Client: The target is a GGDEF domain-containing protein from Gammaproteobacteria: MYNRRKFEQCLHHEWMRRQRHGRATALVMIDVDHFKRINDLFGHSTGDRVLVAFGRLVASELREVDVLARWGGEEFILLLPETGLEAAAALAERLRQRVRS

The starting minibinder is: MALTLNRMRLVMLLDPDSPEDGPPVLELSDGRFLRMWLDGDEVVLVEYRRRGDREEFLSSRREPPRSLREVIEIARRAFRRFLREERRRRR

Backbone model:
């Protein structure tokens, strides 16, 4: 999982590459529901373990070219090269369902 | 306690061929929804209302970001505004 600075580098590189190929690139914002409550109830070390597990779950659904980054405390962003809106939405829904189960 | 992603949203496409090709980025309980994308050098935000199987245009705006970082921040502000409005309606 990348930090915000590394994600910005990846985004810039994809922006330059996209201009040559003309393929759509999708961004997905992920806000992990109830994360503050988990920290409040169980402490920050438990919250950190939850975020690690979340990151591994998301990574298991991604292609090697895809980028996952932590944008803020409980916000994450996906960069999905050569991915249209429908495919990005399907991935997002698949992730939502896997987190619930 | 279950971890959920009820607020996971597609933020935008970079220079899509057609912004109408996919699902809404955010949909409210009253049928309003938002699509947004980057159109060259502007973030485009369009609000619609779902009426049965039709979409009614409500409004649009364009926000020129000063950097690629600001593209993400514009999207975050739009999502947070819509989420706040959804919470008020549910009260």
């Amino acid at each position: 999982m990348y930090n915000r600075r590394k994600f910005e580098q990846c985004l810039h590189h994809e922006w330059m590459r996209r201009q040559r190929h003309g393929r759509a690139t999708a961004l997905v914002m992920i806000d992990v529901d109830h994360f503050k409550r988990i920290n409040d109830l169980f402490g920050h070390s438990t919250g950190d373990r939850v975020l690690v597990a979340f990151g591994r779950l998301v990574a298991s659904e991604l292609r090697e070219v895809d980028v996952l980054a932590r944008w803020g405390g409980e916000e994450f962003i996906l960069l999905l090269p050569e991915t249209g809106l429908e495919a990005a939405a399907a991935l997002a829904e698949r992730l939502r369902q896997r987190v619930r189960s | 306690m279950a971890l959920t992603l009820n607020r996971m949203r597609l933020v935008m496409l970079l220079d899509p061929d057609s912004p109408e090709d996919g699902p809404p980025v955010l949909e409210l309980s009253d049928g309003r929804f938002l699509r947004m994308w980057l159109d060259g050098d502007e973030v485009v935000l369009v609000e619609y209302r779902r009426r049965g199987d039709r979409e009614e245009f409500l409004s649009s705006r364009r926000e020129p970001p000063r950097s690629l970082r600001e593209v993400i921040e514009i999207a975050r502000r739009a999502f947070r505004r819509f989420l706040r409005e959804e919470r008020r309606r549910r009260r």

Consultant: Every structure here, and every gain, loss or neutral effect, is a computational estimate rather than a measurement.

Client: What does Met1→Phe/Leu5→Pro/Met8→Leu/Leu13→Tyr do for the binder?

Consultant: The modelled interaction hardly changes. Pro5 loses leucine's contacts with target Ile30, Val32 and Phe54, and Leu8 finds no steady partner. Phe1 reaches target Phe42 and Tyr13 target Ala24, which may compensate. The starting design remains the parent sequence.

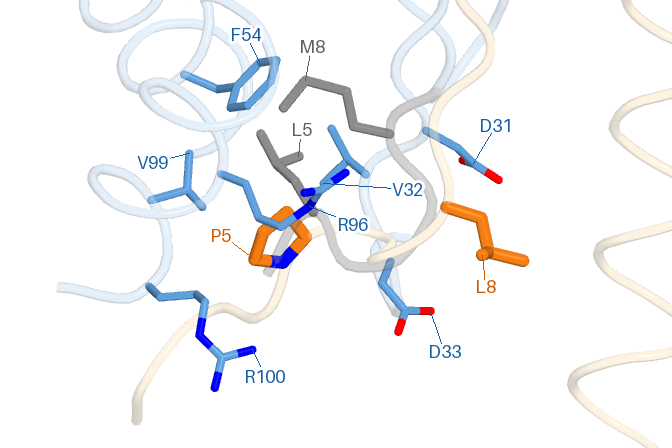
Leu5→Pro/Met8→Leu near target Val32, Phe54 and Arg96, with old side chains gray, new ones orange and target residues blue. Throughout, dashed lines are the polar contacts of just the one model drawn; the discussion ignores those that don't recur across predictions.

Client: And Leu10→Met/Leu14→Tyr/Pro23→Gln/Glu73→Pro?

Consultant: This variant weakens the modelled interaction and cannot be placed reliably. In the parent sequence, Glu73 forms a salt bridge with target Arg4. Proline removes that charge and may disrupt the binder's helix, though the other substitutions could also be responsible.

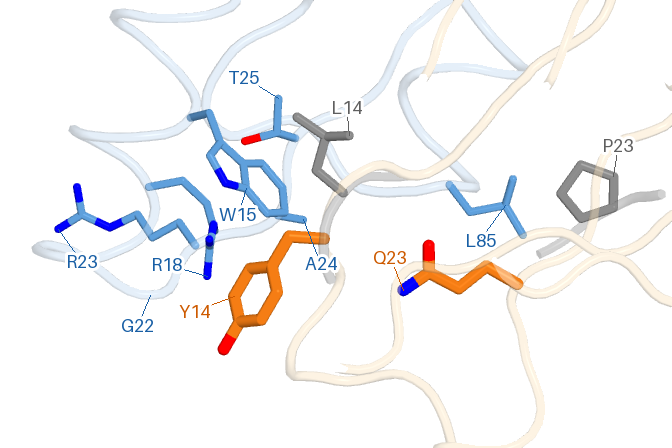
Leu14→Tyr/Pro23→Gln with target Trp15, Thr25 and Leu85.

Client: How about Leu5→Ala/Leu13→Trp?

Consultant: The modelled interaction stays level. Ala5 only grazes the surface that leucine packed against, while Trp13 shifts from target Ala26, Gly84 and Leu85 to Ala24. The contacts don't explain why losing this packing costs so little.

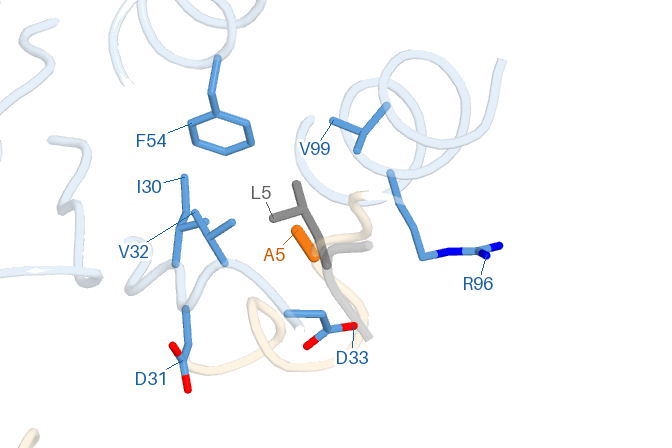
Leu5→Ala near target Ile30, Val32 and Phe54.

Client: What about Leu3→Tyr alone?

Consultant: Its modelled effect is neutral. Tyr3 leaves target Val32, Val50 and Val99 and merely brushes Asp33, suggesting that this loop residue's hydrophobic packing is dispensable.

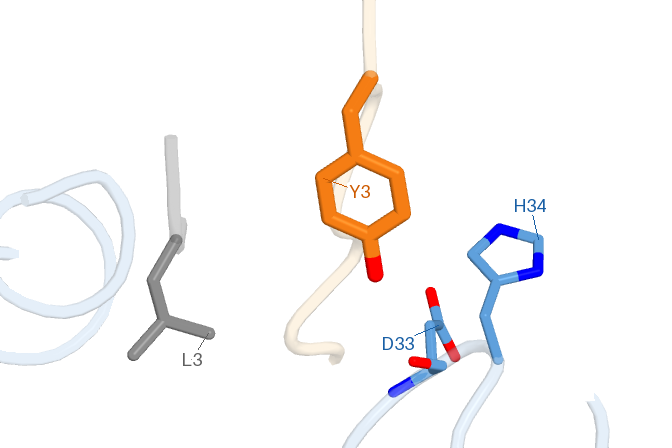
Leu3→Tyr near target Asp33 and His34, with the old binder laid onto the new pose.

Client: What happens with Pro65→Val?

Consultant: The modelled interaction gets stronger, making this the parent sequence. Proline had no steady contact, and valine just reaches target Trp15. Elsewhere, binder Arg9 gains a salt bridge to target Asp31, and binder Leu38 meets target Arg18. The benefit may be indirect, with a less constrained loop letting the binder settle differently.

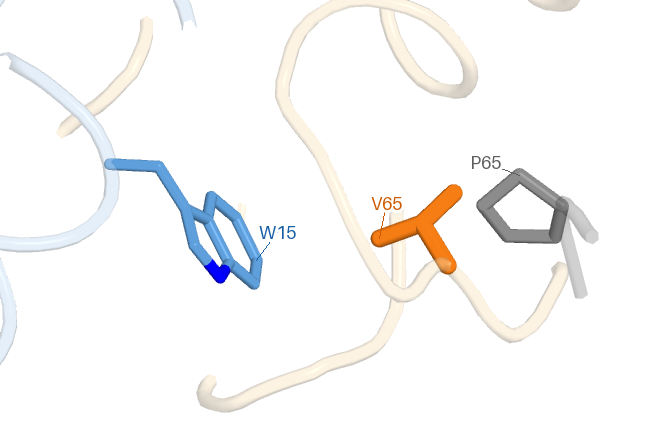
Pro65→Val beside target Trp15.

Client: And Arg9→Ser/Leu10→Lys/Leu13→Val?

Consultant: Predicted strength is about the same, so the parent sequence stays. Lys10 takes over Arg9's backbone hydrogen bond to target Met29 and its salt bridge to Asp31, plausibly an even exchange. Position 13 moves from target Thr25 and Leu27 to Gly84 and Leu85.

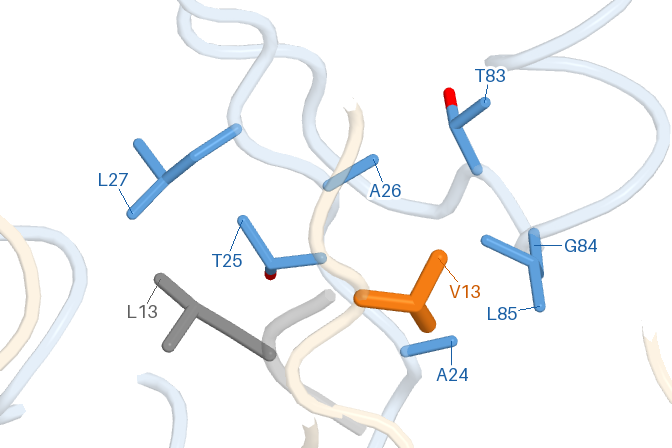
Leu13→Val near target Thr25, Leu27 and Leu85.

Client: How does Asp15→Asn/Val25→Leu/Gly40→Leu fare?

Consultant: It leaves the modelled interaction much as it was. Leu40 keeps the backbone hydrogen bond to target Arg18 and adds packing against Gln19, but binder Glu73 loses its salt bridge. Binder positions 15 and 25 make little or no contact either way.

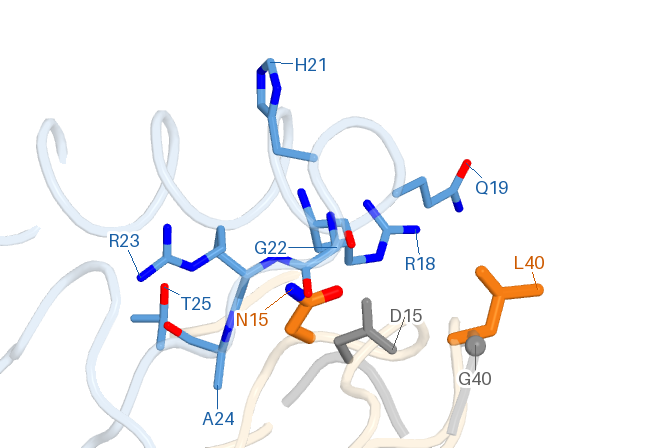
Asp15→Asn/Gly40→Leu near target Arg18, Gln19 and Ala24.

Client: What about Met12→Ile/Leu13→Pro/Phe79→Lys?

Consultant: Together they strengthen the modelled interaction and are carried forward. Lys79 keeps phenylalanine's contact with target Met29 while adding salt bridges to Asp31 and Glu75, as suits a long chain with a positive tip. Ile12 pairs its backbone with target Leu27, and Pro13 rests on target Leu85, giving up leucine's backbone bond to Thr25. No single substitution can take the credit.

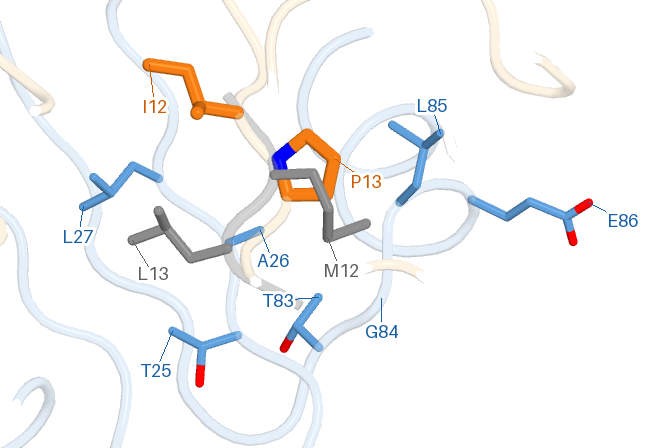
Met12→Ile/Leu13→Pro near target Thr25, Leu27 and Leu85.

Client: And Arg9→Glu/Leu10→Met?

Consultant: The modelled interaction holds steady. Glu9 turns a likely repulsion from target Arg96 into a salt bridge, but gives up arginine's bridge to target Glu93, so the effects may cancel. Met10 retains the backbone bond to target Met29.

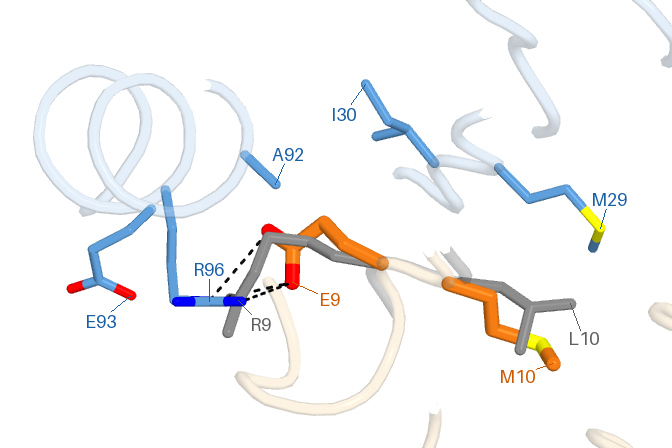
Arg9→Glu/Leu10→Met near target Met29, Glu93 and Arg96.

Client: What comes of Leu5→Gln/Val65→Gln/Arg76→Ser/Lys79→Ile?

Consultant: A far weaker modelled interaction, with no dependable placement. The variant removes both binder charges that paired with target Glu75, one of which also reached Asp31. That is a plausible cause, but two hydrophobic contact residues turn polar at the same time.

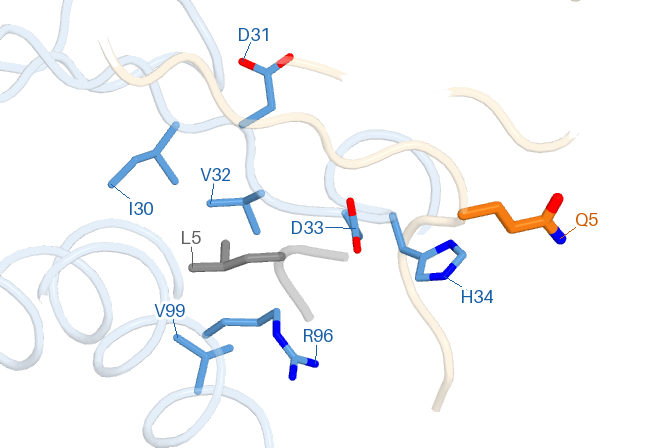
Leu5→Gln near target Ile30, Val32 and Val99, with the variant laid onto the earlier design's pose.

Client: How about Thr4→Asn/Arg9→Phe?

Consultant: The modelled interaction grows stronger, and both join the parent sequence. Where arginine sat near a like charge, Phe9 lies against target Val28, Ile30, Ala92, Leu95 and Arg96. An aromatic ring probably suits this largely hydrophobic groove between strand and helix. However, position 4 also switches its hydrogen bonding from target Asp33 to His34.

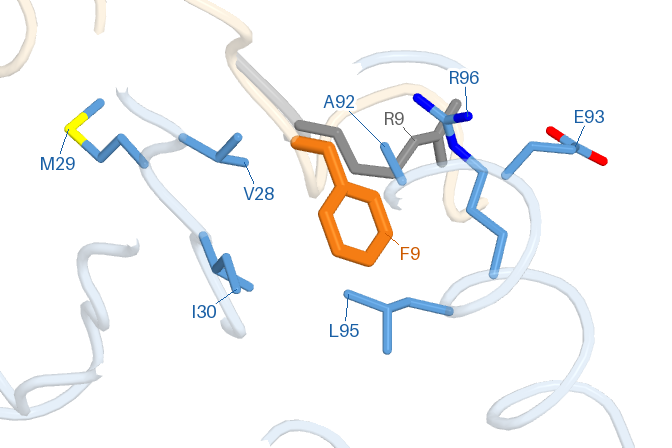
Arg9→Phe among target Val28, Ile30, Ala92 and Leu95.

Client: And Leu5→Lys/Met8→Asn/Pro23→Thr/Leu26→Val?

Consultant: This set makes the modelled interaction stronger and is kept. Asn8 loses methionine's packing on target Phe35 and Phe54, but keeps the backbone pairing with Asp31 and adds a side-chain hydrogen bond to that backbone, perhaps securing the strand's end. Lys5 and Thr23 touch the target less than their predecessors, and position 26 still lacks steady contact. Their separate effects are unknown.

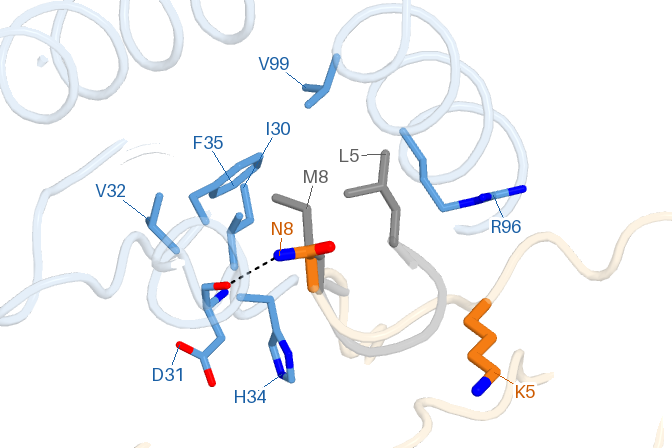
Leu5→Lys/Met8→Asn near target Asp31, Phe35 and Arg96.

Client: What does Lys5→Ser/Pro13→Asn/Leu14→Met/Gly22→Ala do?

Consultant: The modelled interaction gets much weaker. Yet Asn13 still meets target Leu85, Met14 keeps the backbone bond to target Thr25, and binder positions 5 and 22 stay marginal. Binder Asp15 loses its salt bridge to target Arg18, but the contacts hardly explain so large a drop.

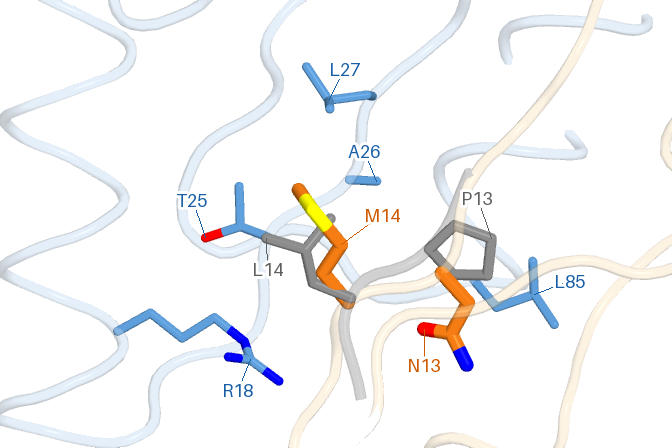
Pro13→Asn/Leu14→Met near target Arg18, Thr25 and Leu85.

Client: And Gly22→Pro by itself?

Consultant: It weakens the modelled interaction. Either residue only skims target Leu85, but binder Pro16 loses its packing there, and binder Lys79 its bridge to target Glu75. The loop may need glycine's flexibility, which would also fit the variant containing Ala22.

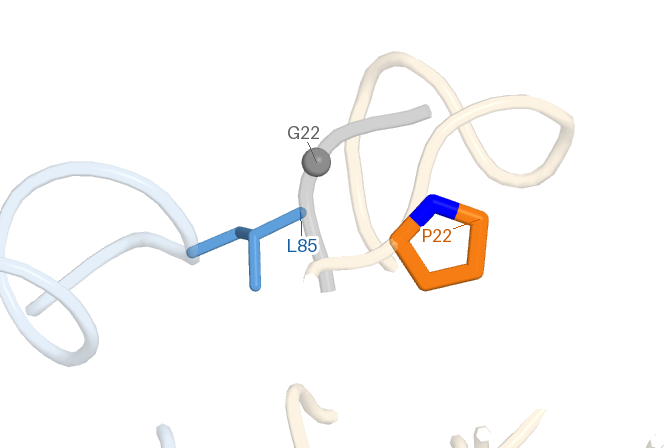
Gly22→Pro beside target Leu85.

Client: How does Asp41→Glu fare?

Consultant: Predicted strength barely moves. The longer side chain turns a glancing contact with target Trp15 into packing, possibly offset by binder Lys79 losing its bridge to target Glu75.

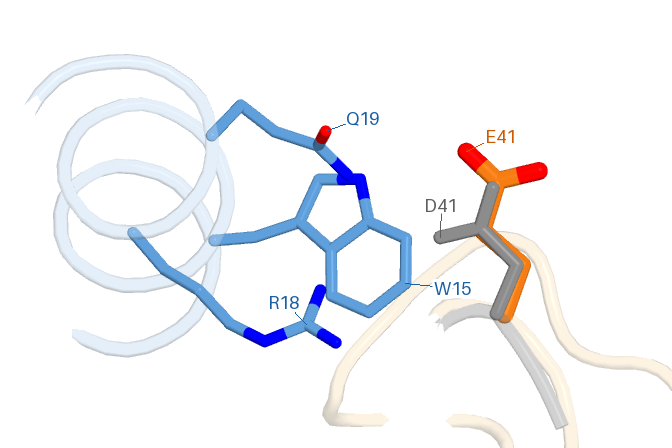
Asp41→Glu near target Trp15, Arg18 and Gln19.

Client: What about Arg7→Leu/Leu14→Gln/Arg66→Val/Leu68→Trp?

Consultant: The modelled interaction becomes far weaker. Leu7 and Trp68 touch more of the target, and Val66 keeps the backbone bond to target Trp15. However, Gln14 loses packing on target Thr25 and Ala26, binder Asn8 its side-chain hydrogen bond, and binder Asp15 its salt bridge. The bulky tryptophan or polar glutamine may unsettle the fit.

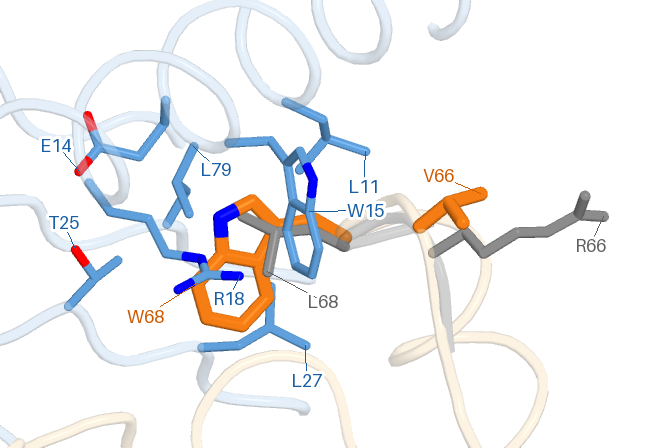
Arg66→Val/Leu68→Trp near target Leu11, Trp15 and Arg18.

Client: Which design is best overall?

Consultant: The one carrying Thr4→Asn/Leu5→Lys/Met8→Asn/Arg9→Phe/Met12→Ile/Leu13→Pro/Pro23→Thr/Leu26→Val/Pro65→Val/Phe79→Lys, with a confidently predicted interface and a modelled interaction far stronger than at the start: MALNKNRNFLVIPLDPDSPEDGTPVVELSDGRFLRMWLDGDEVVLVEYRRRGDREEFLSSRREPVRSLREVIEIARRAKRRFLREERRRRR

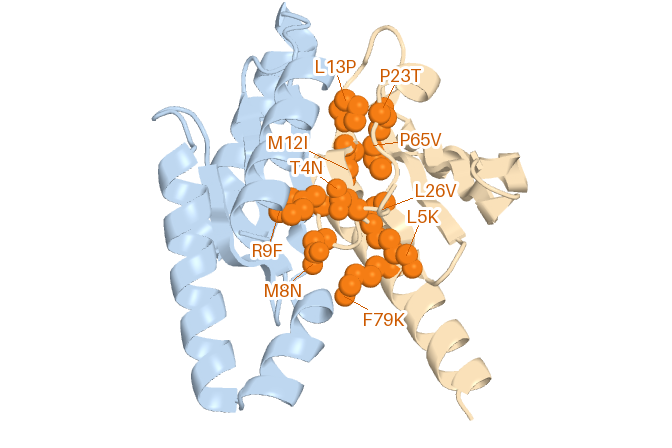
The final complex, with the target pale blue, the binder pale orange and side chains that differ from the start as orange spheres.

Client: So what does this target want from a binder?

Consultant: The predictions favor an extended segment whose backbone at positions 8, 10, 12 and 14 pairs with target Asp31, Met29, Leu27 and Thr25. Along it, they favor hydrogen-bonding Asn8, aromatic Phe9 in the hydrophobic groove, and nonpolar Ile12, Pro13 and Leu14, followed by acidic Asp15 facing target Arg18.

On the binder's helix, aliphatic Leu68 and Ile72 cover target Leu11, Trp15 and Trp71. Complementary charges surround them: binder Arg69 with target Glu8, binder Glu73 with target Arg4, and binder Arg76 and Lys79 at the target's Glu75 and Asp31 patch.

Hydrophobic packing from binder positions 3 and 5 appears optional. The predictions argue against proline at 22 and, less certainly because the substitutions came in groups, against stripping the helix's charges, replacing Pro13 or Leu14, or enlarging Leu68.